User: The target is the Spirochaetaceae UPF0102 protein EW093_15355: MGSYEKGYSGESCACEYLKKKNYDIIKRNFRCRYGEVDIIIYKDGELAFVEVKTWDTLDSFDLSYVINRKKQKRITNASAVFLRDYKGEYTSIRFDVLLLKSNKTVFEYYTNIYMENGLP
The starting antibody Fv is: VH: EVQLVESGGGLVQPGGSLRLSCAASGFTISDYLIHWVRQAPGKGLEWVAYIIPSWEEEYYADSVKGRFTISADTSKNTAYLQMNSLRAEDTAVYYCARSRAMPFFLGGGEVYWGQGTLVTVSS VL: DIQMTQSPSSLSASVGDRVTITCRASQSVKIFLAWYQQKPGKAPKLLIYSASKLQSGVPSRFSGSRSGTDFTLTISSLQPEDFATYYCQQNFILSPPTFGQGTKVEIK

Predicted complex (target, then binder):
Amino acid sequence: MGSYEKGYSGESCACEYLKKKNYDIIKRNFRCRYGEVDIIIYKDGELAFVEVKTWDTLDSFDLSYVINRKKQKRITNASAVFLRDYKGEYTSIRFDVLLLKSNKTVFEYYTNIYMENGLP
Amino acid sequence: EVQLVESGGGLVQPGGSLRLSCAASGFTISDYLIHWVRQAPGKGLEWVAYIIPSWEEEYYADSVKGRFTISADTSKNTAYLQMNSLRAEDTAVYYCARSRAMPFFLGGGEVYWGQGTLVTVSS
Amino acid sequence: DIQMTQSPSSLSASVGDRVTITCRASQSVKIFLAWYQQKPGKAPKLLIYSASKLQSGVPSRFSGSRSGTDFTLTISSLQPEDFATYYCQQNFILSPPTFGQGTKVEIK
Repeated sequence: MGSYEKGYSGESCACEYLKKKNYDIIKRNFRCRYGEVDIIIYKDGELAFVEVKTWDTLDSFDLSYVINRKKQKRITNASAVFLRDYKGEYTSIRFDVLLLKSNKTVFEYYTNIYMENGLP
Repeated sequence: EVQLVESGGGLVQPGGSLRLSCAASGFTISDYLIHWVRQAPGKGLEWVAYIIPSWEEEYYADSVKGRFTISADTSKNTAYLQMNSLRAEDTAVYYCARSRAMPFFLGGGEVYWGQGTLVTVSS
Repeated sequence: DIQMTQSPSSLSASVGDRVTITCRASQSVKIFLAWYQQKPGKAPKLLIYSASKLQSGVPSRFSGSRSGTDFTLTISSLQPEDFATYYCQQNFILSPPTFGQGTKVEIK
């Protein structure tokens, strides 16, 4: 609760970045009983579920530690609930992480982070 | 390593009851979806039920609704299928299977099946 | 429940043949369809997930495709170890999954 304003502000910057990359923003701040997803985007038949994190000194080489198993579980839970009711057509889905600096600039955008073997 | 071991099958008369167990090892069942799937002799696969243990939600095939109850005991890392009012058409090998708790299917490497346990419903 | 209509129920083929098996869903399941292989006395083995994704360790001669509610499993060049029964399974998210009735592939 205490970080709502900060999270919302950073999320808006992430959405602007993604729009500049020609993604359609399908939903923001999707929440259900079992988890939440920050941004859901669409492009060329693919839905992406994006986690936005703010990091001042993140070493991008350490990405595998950015999303723990508990957070991964929450994102995938919420994504399932969203997809059950979603009427749009798609041919694939993926999960992404978008990293922001505290000055609200995009530091890195990592796509498809939950491959077959997943992150830890 | 991941294992699912079914037990509790046997011979039972029509109208009787039986409780199947699916003991899991190598993973925590609350992180996954646990299914029961059955196969009558010489017939195809029929999904029976699944449970999402972390959500405490259960879903059933129409053919077993009201007669079967799936449950999980996370402290014993075991899922159960309570079968009541058994009928001859319930005769089958019953498999326990694991899938991702959420069906994002990031890779089918998360799907595992047990060896099955035979249930025979006969007079 | 979503019904899966699988065809054919059986077929005879020779090693090296191209084999095609189809399933039709009674309503949209999007991409959430799997193909399984089962040999007598064994649990089913996953071949294809998400309609067209090959499971790790499955030979590349297996492929899956989707057109709307129609799904196809193709074996490009049948091998001796491929004689088995094949099932499609819809696993649409948070819905009761259902199987097709199966297709037995027999040696000619």
How does it sit?

Advisor: Heavy-chain D31 forms a salt bridge with target K73, while heavy-chain W55 and E57 meet target Y34. Both CDR3 loops lie against the target helix around A80, and light-chain CDR1 meets the target loop from K87 to T91. Numbering is sequential along each chain. All structures and binding outcomes here are computed, not measured.

User: Light-chain F32 packs against target Y90. Does binding get better or worse with F32I?

Advisor: Worse, the prediction says. No reliable pose emerges. A branched side chain probably cannot replace the flat ring against Y90.

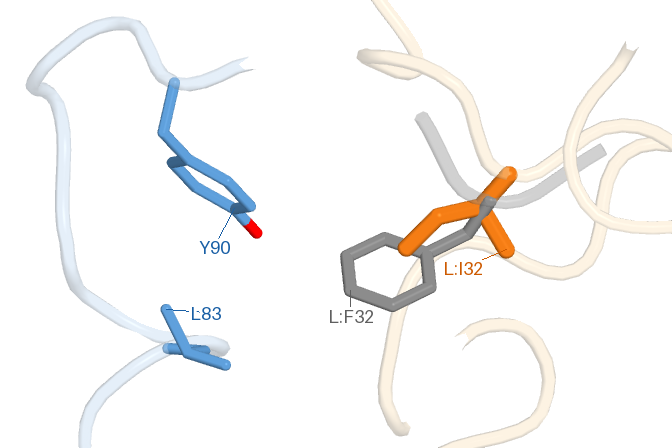
Light-chain F32I near target L83 and Y90, with the old side chain gray, the new one orange and target residues blue. Each close-up shows one of several predicted models, with close polar atoms joined by dashes; some don't hold up in repeat predictions, and the text doesn't count them.

User: Heavy-chain F104 rests on target I93. What's the binding outcome of F104Y?

Advisor: A predicted improvement, so this becomes the parent sequence. Tyrosine keeps that contact and adds target S92. Heavy-chain L106 also reaches target L119, and light-chain R66 hydrogen-bonds to the target's Y90 backbone. A ring with a polar tip may suit this partly polar strand.

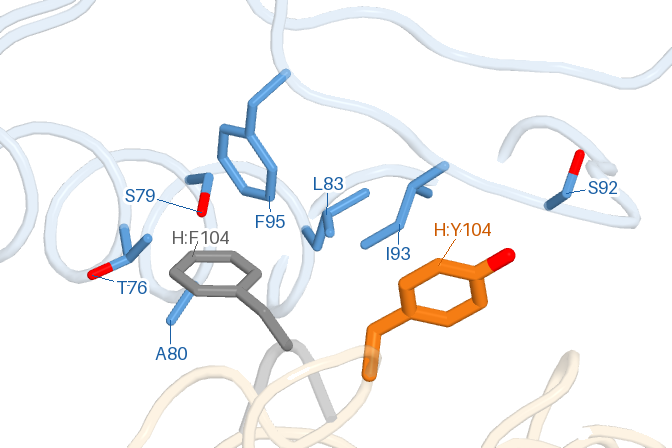
Heavy-chain F104Y beside target S92, I93 and F95.

User: Light-chain I31 lies against target Y90 and T91. What is expected of I31D?

Advisor: Probably diminished binding. Aspartate only grazes T91. Heavy-chain Y104 gains a hydrogen bond to that residue's backbone, but light-chain K30 and R66 lose their salt bridges to target E89, and R66 its backbone bond. Lost packing and a negative charge near E89 may both contribute.

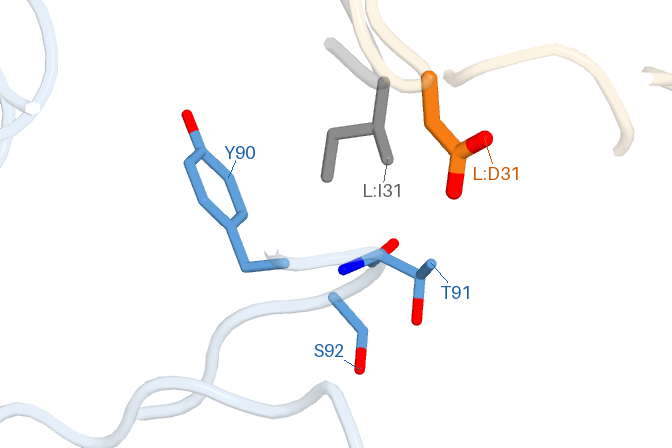
Light-chain I31D with target Y90, T91 and S92.

User: Heavy-chain R100 brushes target K73 and L119, and light-chain I93 packs against target A80, L83 and R84. Would R100L with I93F be worth keeping?

Advisor: No, predicted binding declines sharply. The complex has no dependable pose. Phenylalanine might crowd the helix, but the two substitutions cannot be judged separately.

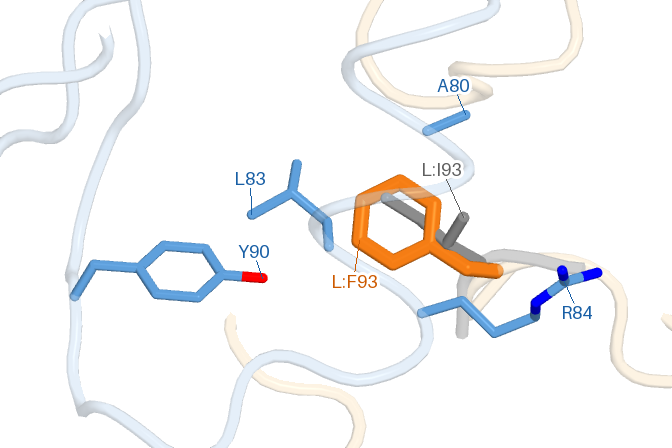
Light-chain I93F near target A80, L83 and R84.

User: Heavy-chain D31 has that salt bridge to target K73. Is D31T better or worse?

Advisor: Much worse, most likely, by the prediction. The antibody cannot be placed with confidence. Threonine is uncharged, which suggests the charge pair is an important anchor.

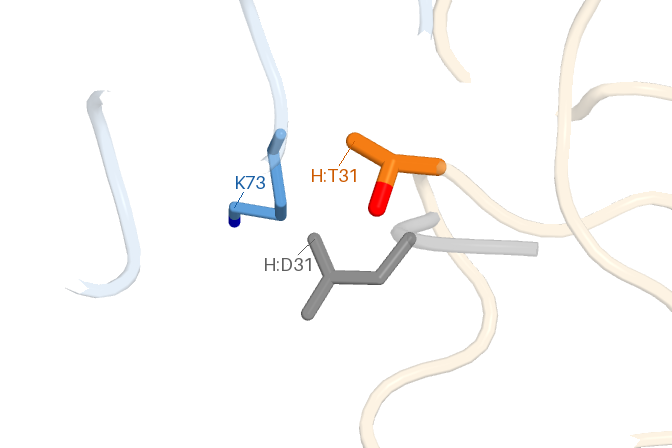
Heavy-chain D31T near target K73, laid onto the parent's pose.

User: Light-chain F32 contacts target Y90, and light-chain L94 sits on target A80, V81 and R84. What comes of F32L with L94I?

Advisor: A large predicted reduction, with no trustworthy pose. Losing the ring or moving the branch point at 94 could spoil the fit, and this round cannot say which.

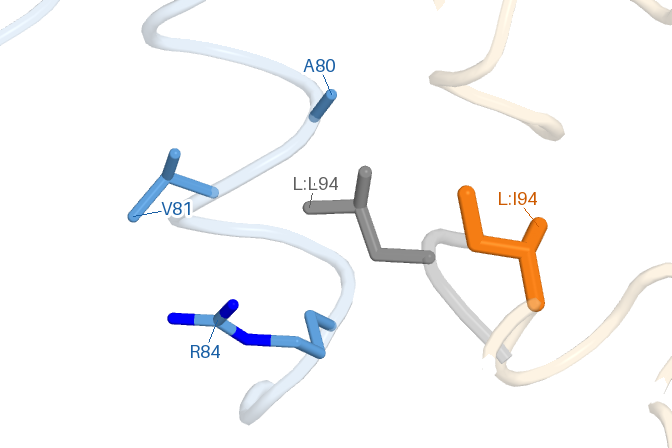
Light-chain L94I near target A80, V81 and R84, laid onto the parent's pose.

User: Light-chain S28 only skims target E89. What is the expected outcome of S28K?

Advisor: Probably weaker binding. Lysine forms a salt bridge with E89, while heavy-chain L106 loses target L119. The contacts don't clearly explain the decline, though E89 already has two positive partners and may gain little from another.

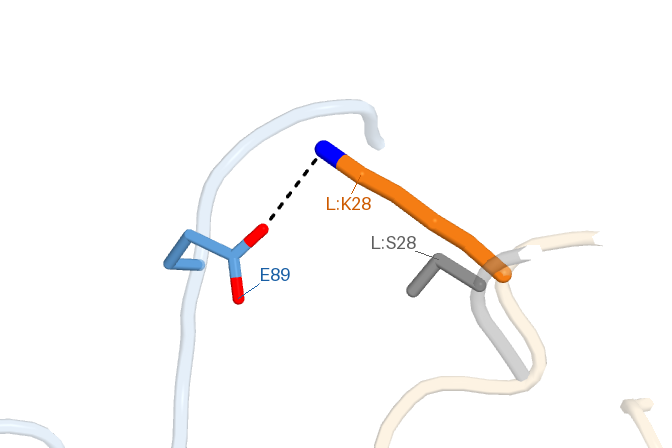
Light-chain S28K beside target E89.

User: Heavy-chain W55 packs against target Y34 and N77. Would W55V be worth adopting?

Advisor: No, modelled binding falls steeply, and the pose becomes uncertain. Valine is presumably too small to cover the surface the tryptophan spans.

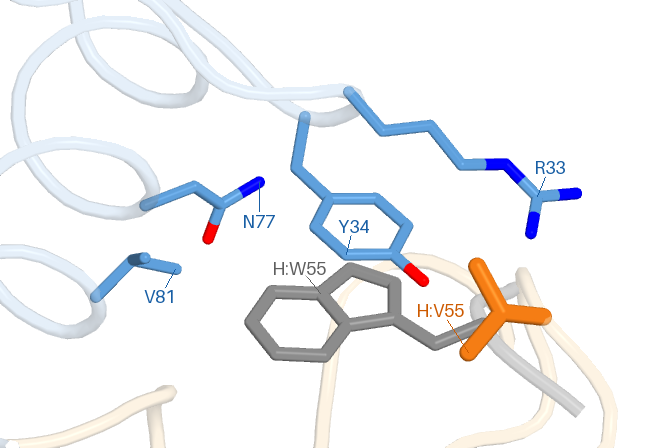
Heavy-chain W55V near target Y34 and N77, laid onto the parent's pose.

User: Light-chain I93 touches target A80, L83 and R84. Does I93P help or hurt binding?

Advisor: It is predicted to help, and joins the parent sequence. Proline keeps only A80, and the pose shifts. Light-chain I31 gains target S92, but heavy-chain F105 and L106 lose target F95 and L119, and light-chain R66 loses its backbone bond. Contacts alone don't explain the gain; proline may stiffen the loop in a useful shape.

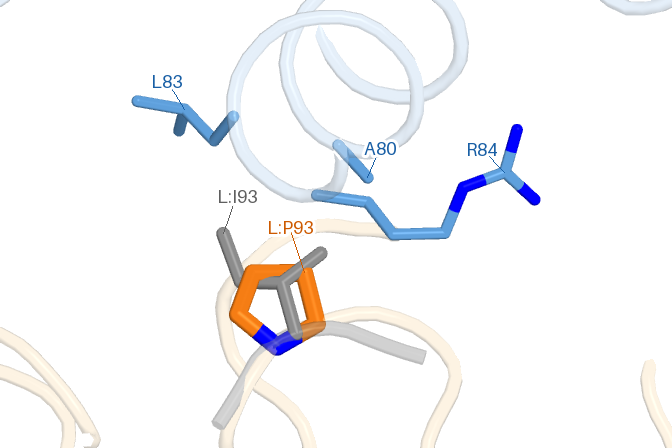
Light-chain I93P with target A80, L83 and R84.

User: Light-chain F92 leans on target R84. What's the outcome of F92Y?

Advisor: No meaningful shift in predicted binding, so the parent stays. Tyrosine keeps R84 and hydrogen-bonds to the target's L83 backbone. The pose moves, and heavy-chain F105 picks up target T76 and F95. Either ring appears adequate.

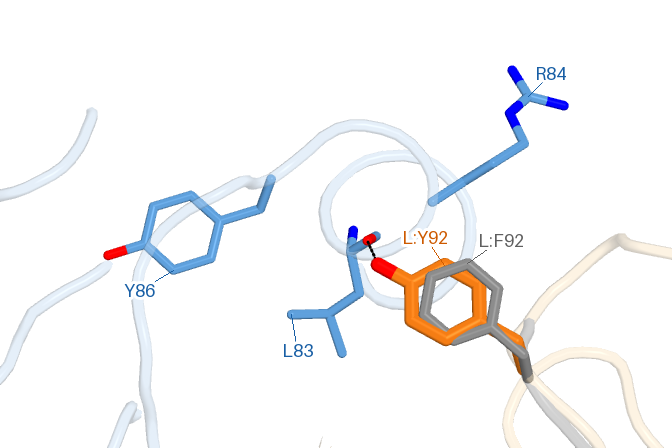
Light-chain F92Y near target L83, R84 and Y86.

User: Heavy-chain E57 has a salt bridge to target R33 and a hydrogen bond to Y34, while light-chain Q55 has no lasting contact. What is expected of E57L with Q55R?

Advisor: Probably unchanged binding, and neither is kept. Neither new residue holds the target steadily, but light-chain I31 gains target I93 and light-chain R66 regains its backbone bond. The E57 contacts may be dispensable, or their loss offset.

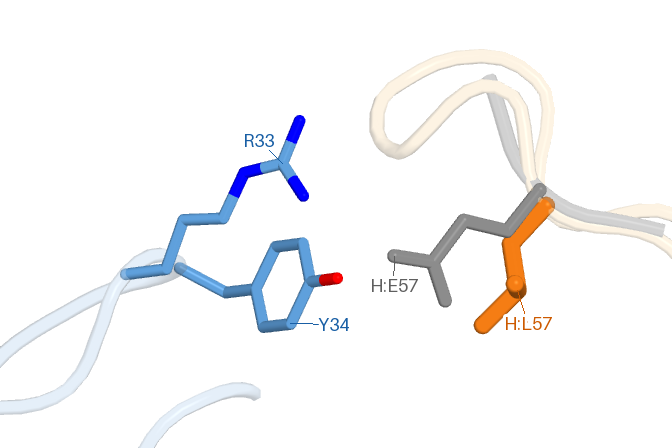
Heavy-chain E57L near target R33 and Y34.

User: Heavy-chain G109 and E110 both graze target E116. Would G109S with E110R be worth keeping?

Advisor: Not especially; computed binding barely changes. Serine packs against E116 and hydrogen-bonds to it. Arginine bonds to the backbone of target E116 and L119 and lies along N117, L119 and P120. This tail may be too mobile for extra contacts to pay.

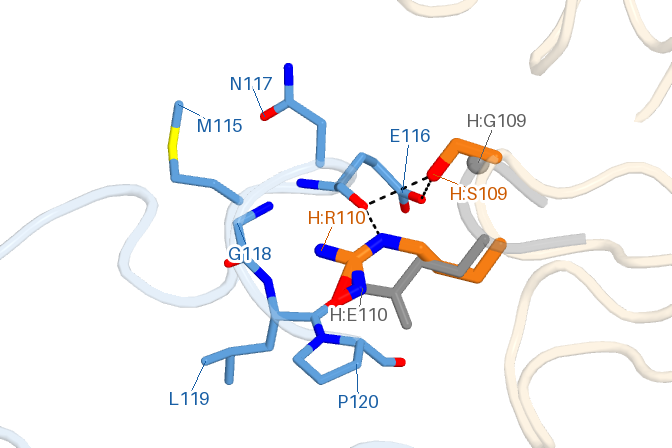
Heavy-chain G109S and E110R beside target E116, N117, L119 and P120.

User: Light-chain F32 rests on target Y90, and light-chain L94 on target A80, V81 and R84. Is F32D with L94F better or worse?

Advisor: Worse, according to the prediction. Aspartate hardly reaches Y90. Phenylalanine keeps the helix contacts and adds target Y34, and heavy-chain R100 gains target G118. The lost ring at 32 is a plausible cause, but neither substitution is isolated.

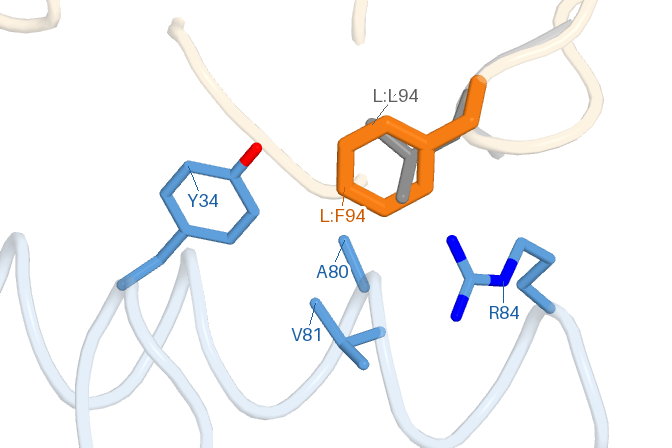
Light-chain L94F with target Y34, A80, V81 and R84.

User: Heavy-chain S54 lightly touches target K73. What does S54G do?

Advisor: Little, as far as predicted binding goes, and the parent stands. The pose shifts, with glycine still just brushing K73. The hydroxyl seems to contribute little.

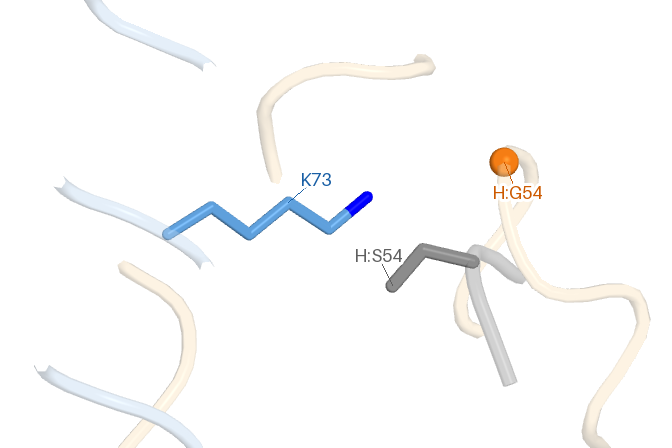
Heavy-chain S54G near target K73.

User: Light-chain F32 still packs against target Y90. What is expected of F32L alone?

Advisor: Probably greatly diminished binding. Leucine scarcely meets Y90, although light-chain P93 gains target L83. With isoleucine also faring worse, the position seems to need an aromatic face, not merely a hydrophobic side chain.

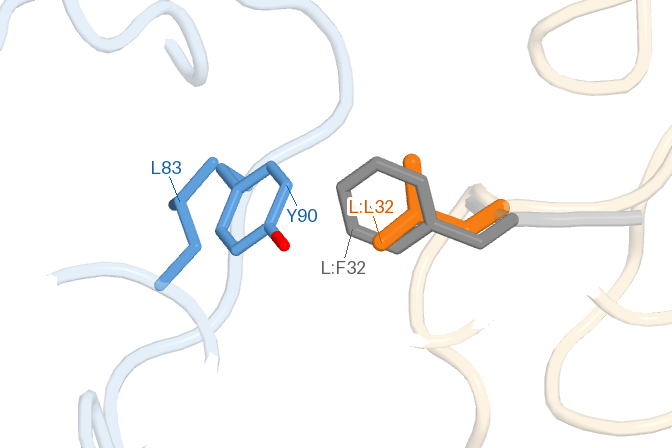
Light-chain F32L near target L83 and Y90.

User: Heavy-chain M102 sits on target A80, and heavy-chain G107 has no stable contact. Would M102L with G107K be worth keeping?

Advisor: Yes, predicted binding improves, and both are kept. The pose shifts, with leucine against target L83, I93 and F95, lysine against target E116, and heavy-chain F105 back on F95. Leucine may fill the hydrophobic patch between helix and strand, and lysine may suit the acidic E116, though no salt bridge appears. Neither can take the credit alone.

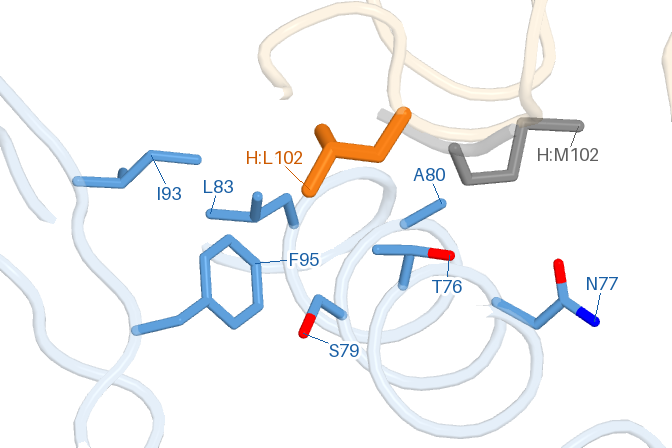
Heavy-chain M102L among target A80, L83, I93 and F95.

User: Which design is best overall?

Advisor: The one carrying heavy-chain M102L, F104Y and G107K with light-chain I93P. It has a confidently modelled interface and is predicted to bind far better than the start.
Its sequence is: VH: EVQLVESGGGLVQPGGSLRLSCAASGFTISDYLIHWVRQAPGKGLEWVAYIIPSWEEEYYADSVKGRFTISADTSKNTAYLQMNSLRAEDTAVYYCARSRALPYFLKGGEVYWGQGTLVTVSS VL: DIQMTQSPSSLSASVGDRVTITCRASQSVKIFLAWYQQKPGKAPKLLIYSASKLQSGVPSRFSGSRSGTDFTLTISSLQPEDFATYYCQQNFPLSPPTFGQGTKVEIK

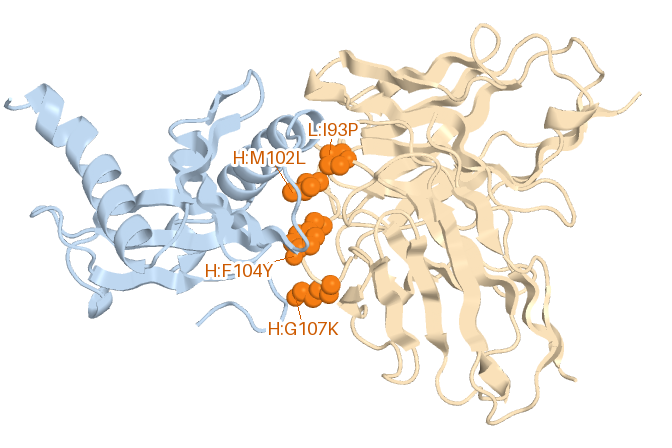
The final complex, with the target pale blue, the binder pale orange and side chains that differ from the start as orange spheres.

User: What does this target want from a binder?

Advisor: The predictions favor an acid at heavy-chain 31 for target K73, a large aromatic at heavy-chain 55 for target Y34 and N77, and phenylalanine at light-chain 32 for target Y90. Next to that ring, they favor hydrophobic light-chain I31, with light-chain K30 and R66 pairing with target E89.

On the target helix, the best model places compact light-chain P93 on A80, with light-chain F92 and L94 against R84. Heavy-chain L102, Y104 and F105 cover the hydrophobic patch around target I93 and F95, with Y104 also hydrogen-bonding to the I93 backbone, and heavy-chain K107 meets target E116.

The predictions argue against giving up the rings at heavy-chain 55 or light-chain 32, neutralizing heavy-chain D31, or putting an acid at light-chain 31. Extra polar contacts at the rim, whether to target E89 or the tail, bring no predicted gain by themselves.